Target, a DUF4279 domain-containing protein from Pseudomonadota: MGALEYSVATLRFFGDDLVPDEISALLSGSPTASRHKGQELKSKNGVVGIAKTGSWRLTATRREPEDLEAQIFEILDQLTQDLSMWAQLSSRYQPDLFCGIFMAKSNDGLALSAKAMLALGQRGISLGLDIYDPTS

Starting design, a 90-residue minibinder: MSEKEELIELFIKFAEEVQGDKYDAELFLSLIDGFAEALAESPEIDLEEIKKKLRKKLREKFIYAPSRITLAEAFDFIDKIIEKLEKEVN

Co-folded model of the target and the binder:
């Protein structure tokens, strides 16, 4: 099989004072999920949970086989290209790209181009990898 | 109250306890829904089989990144919750 089975990637902003509609307006994009701090969430069983902080998340289409680079540009191409806006947002919220990397076997590899790394760096987006072997 | 309903109530209690200061509402509710679903799918109550079903359900829905909780950490929570349930029924 390929080097990696599949990948998932989510751009995330968190903050106690985060207003999701404000983030959407500044990024010129819509989240896949968002919360205000204190927002009630309900399970299908009627159990209530309370969001401890505000959040804004945009999840790329799952890629099977893995294609994290395609997911990076899928997300970023939906959002503002104005790097001054990104600088403003990243200084306040410290966004990250949280990535689930699912290995096809116990010794796999992943690569990102210089272009992808520059695109994340220019926007102040840190990269977080949560890597799973096939037995997990 | 049925045995399955009692187990769900205990699961809710232990799910909150086990997470402690790593509590995350979306993970908390997803664990509860996954457990209830796994119980409903099980003709007999076998906590080891239900644990396996819950892990599979959580892995298939890798959308629980509202904080820095990894899937490995979520699996550890599941294991601890099931261990607590096993002690209650024995």
């Amino acid at each position: 099989m390929g080097a990696l089975e599949y990948s998932v990637a989510t751009l995330r902003f968190f903050g106690d004072d985060l207003v999701p509609d404000e983030i959407s307006a500044l990024l010129s994009g819509s989240p896949t999920a968002s919360r205000h701090k204190g927002q009630e969430l309900k399970s299908k069983n009627g159990v209530v949970g309370i969001a401890k902080t505000g959040s804004w998340r945009l999840t790329a289409t799952r890629r099977e086989p893995e294609d994290l680079e395609a997911q990076i540009f899928e997300i970023l191409d939906q959002l503002t290209q104005d790097l001054s806006m990104w600088a403003q947002l990243s200084s306040r919220y410290q966004p990250d790209l949280f990535c689930g990397i699912f290995m096809a076997k116990s010794n796999d590899g992943l690569a990102l181009s210089a272009k992808a790394m520059l695109a994340l760096g220019q926007r102040g987006i840190s990269l977080g990898l949560d890597i799973y072997d096939p037995t997990s | 109250m049925s045995e399955k309903e009692e187990l769900i109530e205990l699961f809710i209690k232990f799910a909150e306890e086990v997470q402690g200061d790593k509590y995350d509402a979306e993970l908390f509710l997803s664990l509860i829904d996954g457990f209830a679903e796994a119980l409903a799918e099980s003709p007999e109550i076998d906590l080891e089989e239900i644990k396996k079903k819950l892990r599979k359900k959580l892995r298939e829905k890798f959308i629980y990144a509202p904080s820095r909780i990894t899937l490995a950490e979520a699996f550890d929570f599941i294991d601890k919750i099931i261990e607590k349930l096993e002690k209650e029924v024995n």

The site lies mostly on β-strands. Binder helix 2 rests against the target stretch from Leu41 to Lys52, near target Arg35 and Arg57. Helices 3 and 4 and their connecting loop cover a face that includes target Val8, Arg12, Phe102, Asp130 and Tyr132. Residues not labelled as the target's belong to the binder. All structures and effects on binding here are computed, not measured.

The Pro66Ala/Ala72Gly candidate, built from the starting design, is predicted to be the stronger binder. Pro66 in the connecting loop and Ala72 in helix 4 only graze the target, whereas their replacements make backbone hydrogen bonds to target Arg35 and Tyr132, respectively. A more flexible backbone may allow this fit. The candidate becomes the reference, the best design so far, on which further swaps are made.

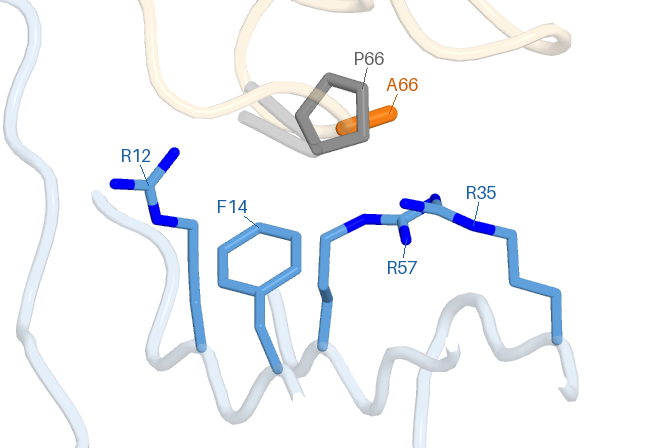
Pro66Ala near target Arg12, Phe14, Arg35 and Arg57, with the old side chain gray, the new one orange and target residues blue. Dashes in these pictures mark polar contacts in a single prediction; some don't hold up in repeat predictions, and the text doesn't count them.

According to the model, Leu29Tyr/Phe62Tyr sharply decreases binding. In helix 2, Tyr29 keeps most of leucine's packing and hydrogen-bonds to the backbone of target Gly49. In the loop, Tyr62 loses phenylalanine's hold on target Val8, Phe98 and Gly100, suggesting a poor fit to this nonpolar patch. Neither swap is kept.

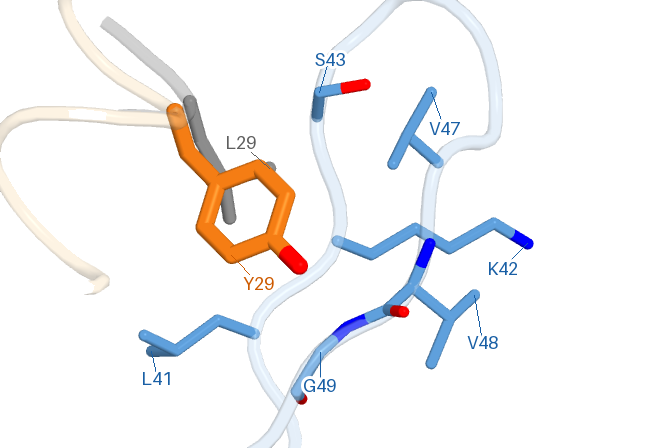
Leu29Tyr beside target Leu41, Ser43, Val47 and Gly49.

Carrying Leu29Phe/Arg68Asp, the binder is expected to bind worse than the reference. Phe29 trades target Gly49 for target Val48, and its helix neighbours Ala25 and Asp33 lose some packing, perhaps displaced by the ring. Loop residue Asp68 gives up arginine's contact with target Phe14. The reference stands.

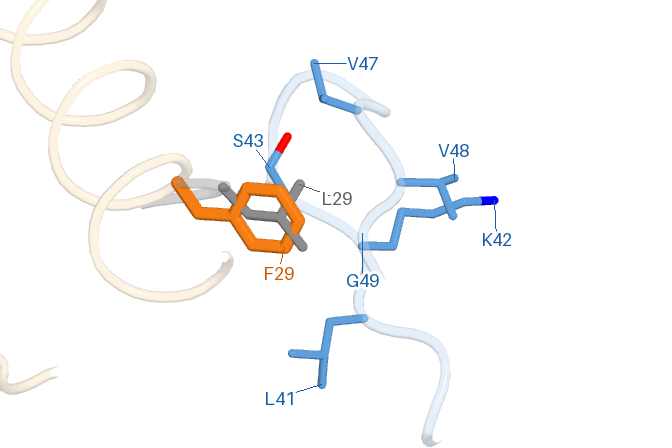
Leu29Phe beside target Leu41, Val47, Val48 and Gly49.

Ala25Glu/Glu37Gln, both in helix 2, lowers predicted potency. Glu25 adds target Leu41 and Ala51 to alanine's contacts, while Gln37 loses a faint touch on target Lys44. The loop before helix 2 loses its hydrogen bonds to target Lys52, possibly because the longer Glu25 crowds it. Both swaps are dropped.

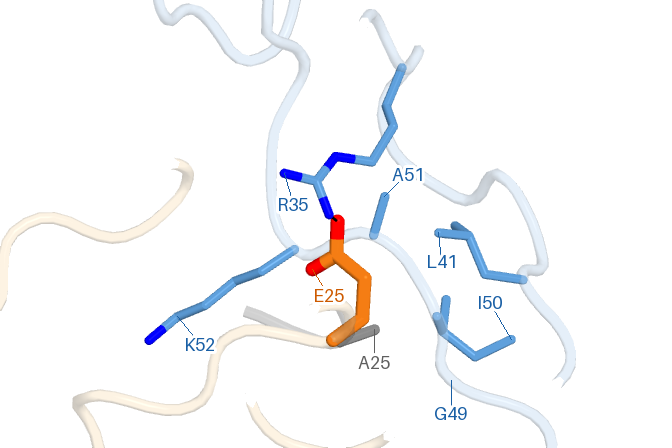
Ala25Glu among target Leu41, Gly49, Ile50 and Ala51.

Modelled binding after Gly34Leu/Glu60Asp is improved. Position 34 has no lasting target contact either way, and Asp60 in helix 3 only brushes target Tyr6 and Arg62. Phe28 regains target Val47, but the hydrogen bonds to target Lys52 go, so the contacts explain little. Leucine may stabilize helix 2 better than glycine. This is the new reference.

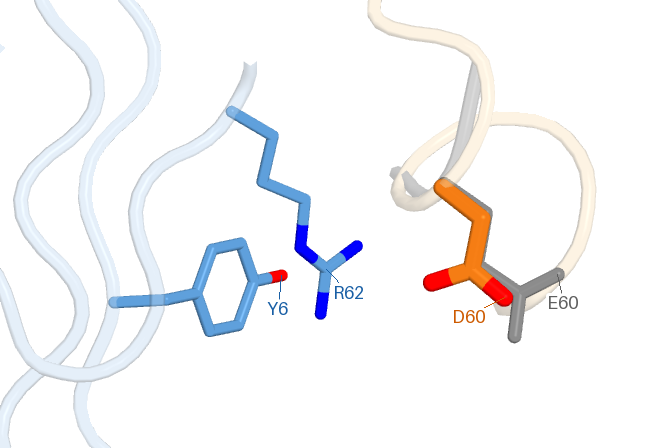
Glu60Asp near target Tyr6 and Arg62.

Built from that reference, Ile32Ala/Arg59Tyr is computed to be the weaker binder. Shortening Ile32 in helix 2 removes its nonpolar contact with target Val47. In helix 3, Tyr59 lies against target Phe102 and Tyr132 but lacks arginine's hydrogen bonds to target Tyr6 and Ser136. Either loss could matter, and the pair is set aside.

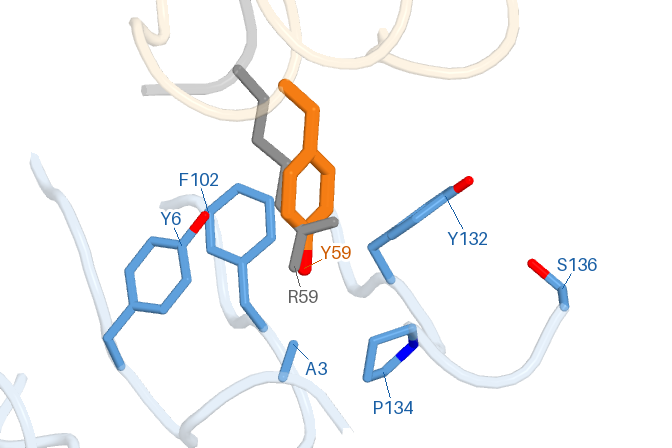
Arg59Tyr among target Tyr6, Phe102, Tyr132 and Ser136.

In the model, Tyr23Arg/Leu29Arg greatly decreases binding. Loop position 23 only skims target Lys52 with either side chain. Arg29 loses leucine's contact with target Val47 and brings a positive charge near target Lys42, plausibly a poor exchange. The reference is unchanged.

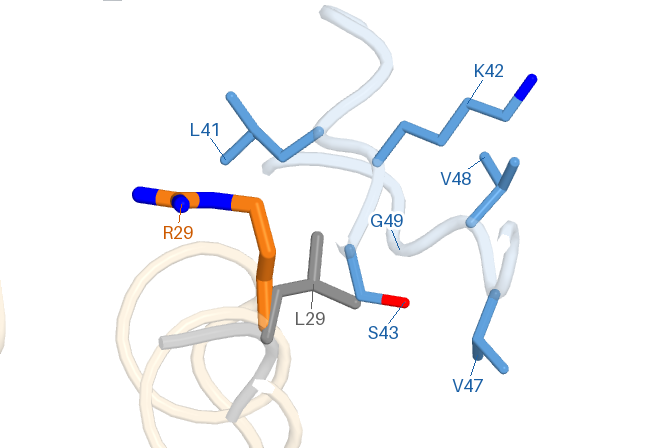
Leu29Arg beside target Leu41, Lys42, Ser43 and Val47.

With Arg68Pro/Gly72Asp, the candidate is predicted to bind much like the reference. Pro68 lets go of target Phe14, while Asp72 makes a backbone hydrogen bond to target Tyr132 and Asp24 picks up target Arg35 and Lys52. Gains and losses may cancel, and the swaps are not kept.

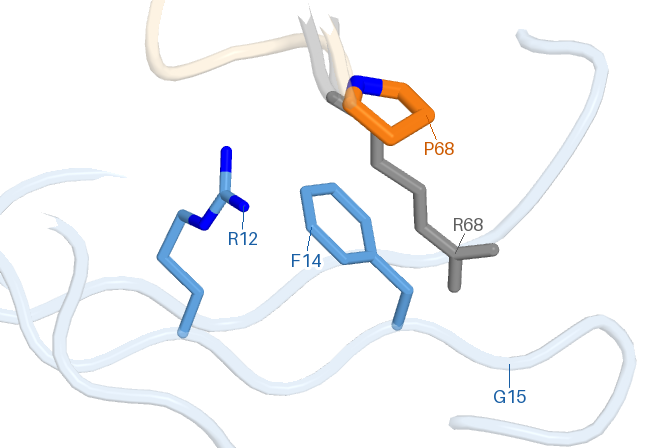
Arg68Pro near target Arg12, Phe14 and Gly15.

Val18Ala/Phe28Val renders the binder more potent in the prediction. Position 18 in helix 1 stays off the target, and Val28 in helix 2 loses the ring's contact with target Val47. The benefit may be indirect, with smaller side chains letting the intervening loop settle: Gly20 now hydrogen-bonds to target Lys52, and Asp24 engages target Arg35 and Lys52. Both swaps enter the reference.

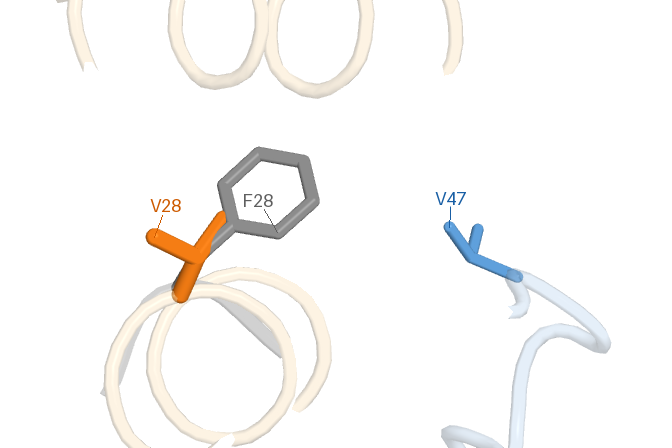
Phe28Val near target Val47.

Computed binding after Glu26Trp/Ala65Phe is much reduced. Glu26 in helix 2 forms salt bridges with target Arg35 and Arg57, which neutral tryptophan cannot replace. In the loop, Phe65 loses alanine's backbone hydrogen bond to target Arg12 and its packing against target Phe98. Asp24 also loses its salt bridge, so the damage appears widespread. The candidate is discarded.

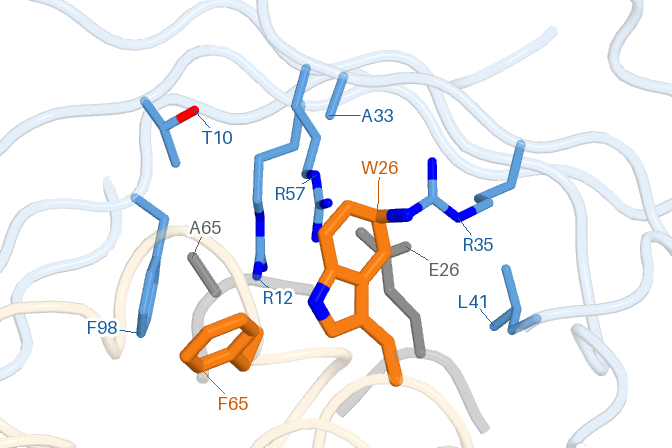
Glu26Trp/Ala65Phe with target Arg12, Arg35, Arg57 and Phe98.

The Ala25Ser/Arg59Lys candidate is predicted to be about as strong as the reference. Ser25 stays small and turns packing against target Ile50 into a hydrogen bond to its backbone. Lys59 keeps the charge and the contact with target Phe102, and hydrogen-bonds to target Tyr6 instead of target Ser136. These conservative swaps are not carried forward.

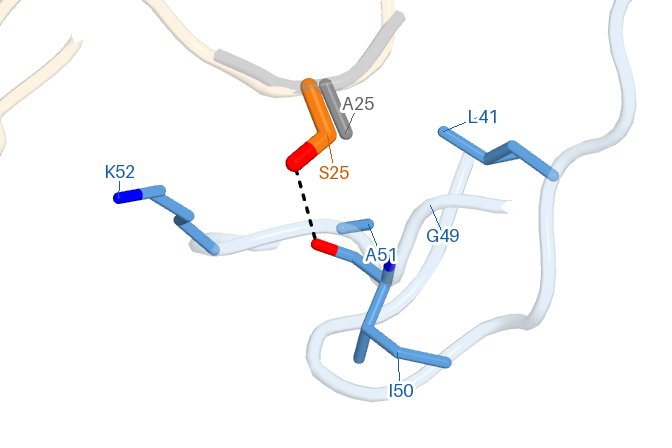
Ala25Ser beside target Gly49, Ile50 and Ala51.

According to the model, Ala66Pro/Glu83Asp decreases binding. The restored proline rests against target Arg57 but loses the backbone hydrogen bond to target Arg35, and Asp24 loses its salt bridge to that same residue. Position 83 in helix 4 is off the interface, making the rigid proline the likelier cause. The reference stands.

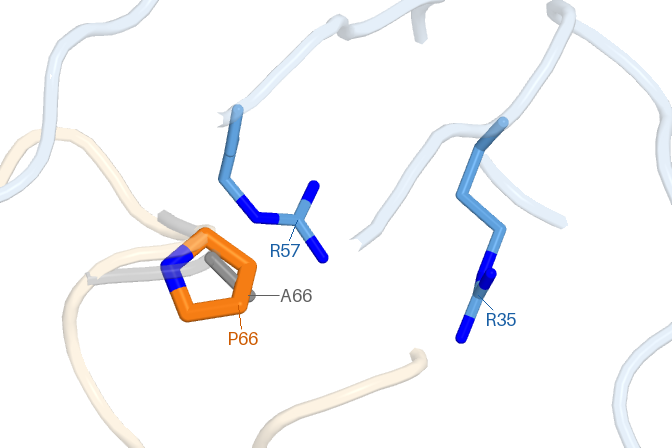
Ala66Pro near target Arg35 and Arg57.

Carrying Thr70Asn/Leu71Ser, where the loop enters helix 4, the binder is expected to bind like the reference. Asn70 sits more loosely than threonine on target Asp130. Ser71 loses leucine's contact with target Phe102 but adds a side-chain hydrogen bond to target Asp130, which may compensate. Neither swap is adopted.

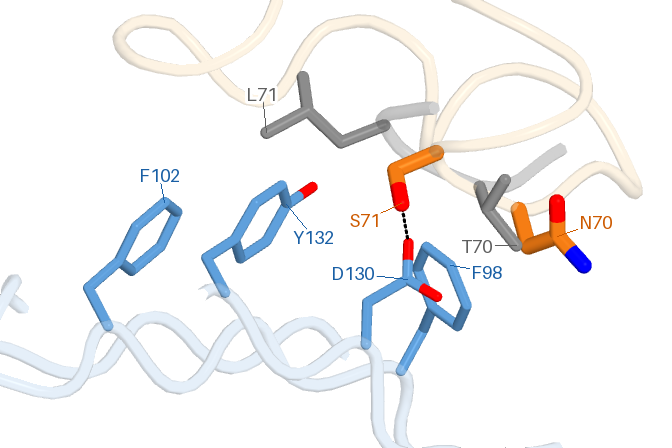
Thr70Asn/Leu71Ser with target Phe98, Phe102, Asp130 and Tyr132.

Phe62Val/Ala66Tyr makes the binder far less potent in the model. Phe62 spans target Val8, Ala9, Thr10, Thr59 and Phe98, whereas valine just reaches target Thr10, probably leaving the patch unfilled. Tyr66 gains target Ala33 and Arg57 but forfeits the backbone hydrogen bond to target Arg35. Both swaps are dropped.

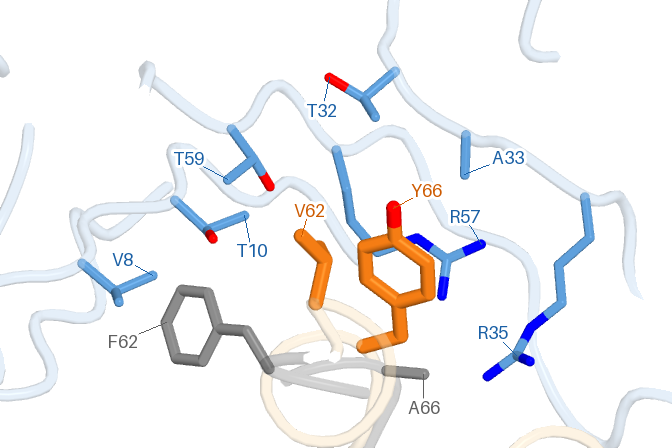
Phe62Val/Ala66Tyr with target Val8, Thr10, Ala33, Arg35 and Arg57.

Predicted binding after Arg59Gln/Ser67Asp is improved. Gln59 stays against target Phe102 and hydrogen-bonds to target Tyr6 in place of target Ser136. Loop residue Asp67 keeps serine's backbone hydrogen bond to target Arg12, and Asp24 gains a hydrogen bond to target Thr53. Both swaps make the binder more negative, which may suit this arginine-rich site. They join the reference.

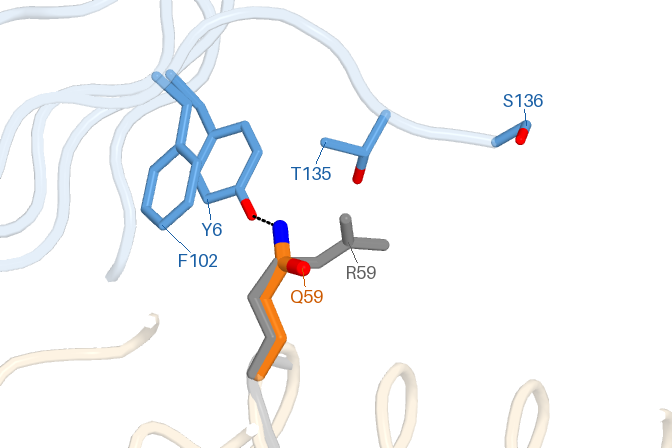
Arg59Gln among target Tyr6, Phe102 and Ser136.

Built on the updated reference, Glu26Asp/Gly72Tyr is modelled as the weaker binder. Asp26 keeps the salt bridge to target Arg35 but seems too short to reach target Arg57, and Asp24 loses its own bridge. Tyr72 adds packing against target Tyr132 and Ser136, apparently without making up the difference. The pair is not kept.

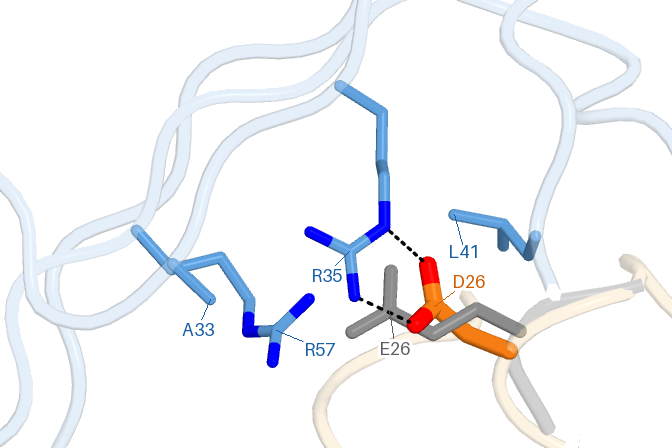
Glu26Asp near target Arg35 and Arg57.

In the prediction, Glu26Asp/Gln59Tyr decreases binding. The salt bridge to target Arg57 disappears again, as does the one from Asp24. Tyr59 trades the hydrogen bond to target Tyr6 for contact with target Tyr132. Both new residues appear in earlier unfavourable pairs, but neither is tested alone. The reference holds.

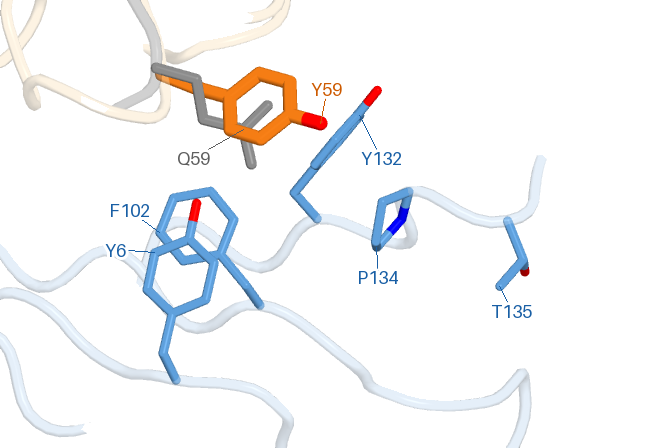
Gln59Tyr among target Tyr6, Phe102 and Tyr132.

With Asp60Trp/Gly72Leu, computed binding is about that of the reference. Trp60 replaces a salt bridge to target Arg62 with a backbone hydrogen bond and packing there, and also covers target Tyr6. Leu72 loses the backbone hydrogen bond to target Tyr132. The exchange looks even, and the swaps are left out.

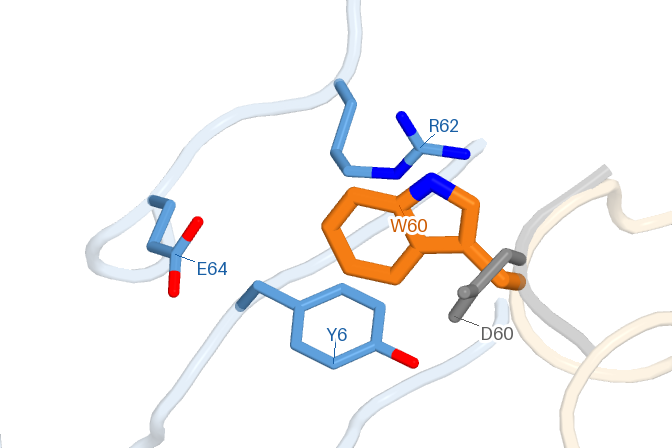
Asp60Trp near target Tyr6, Arg62 and Glu64.

The best design carries Val18Ala/Phe28Val/Gly34Leu/Arg59Gln/Glu60Asp/Pro66Ala/Ser67Asp/Ala72Gly. It is predicted to bind far better than the start, with a confidently modelled interface.

Final sequence: MSEKEELIELFIKFAEEAQGDKYDAELVLSLIDLFAEALAESPEIDLEEIKKKLRKKLQDKFIYAADRITLGEAFDFIDKIIEKLEKEVN

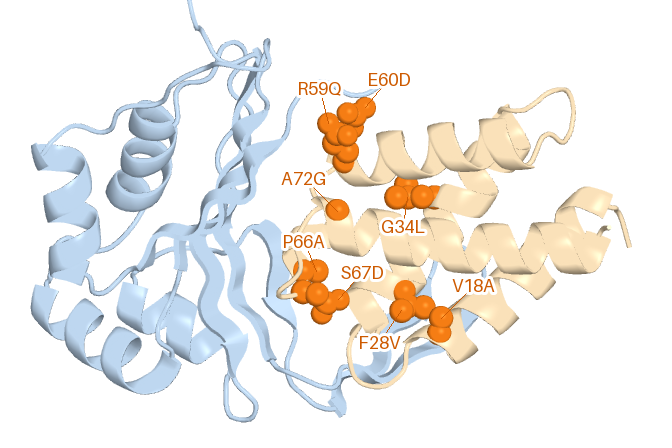
The final complex, with the target pale blue, the binder pale orange and side chains that differ from the start as orange spheres.

Since the swaps come in pairs, the preferences at single positions are inferences. Around helix 2, the predictions favor acids facing the target's arginines: Glu26, long enough to bridge target Arg35 and Arg57, supported by Asp24. They favor a small residue at 25 and aliphatic Leu29 and Ile32 against target Val47. On the other face, they favor Phe62 over target Val8 and Phe98, alanines at 65 and 66 with backbones bonded to target Arg12 and Arg35, and flexible, polar Gln59 together with Asp67. Positions 60, 70 and 71 appear more tolerant.

The predictions argue against aromatic or positive side chains at 29, aspartate or tryptophan at 26, glutamate at 25, alanine at 32, tyrosine at 59, tyrosine or valine at 62, and rings at 65 or 66. Extra packing is generally a poor bargain when it costs the salt bridges and backbone hydrogen bonds to the target's arginines.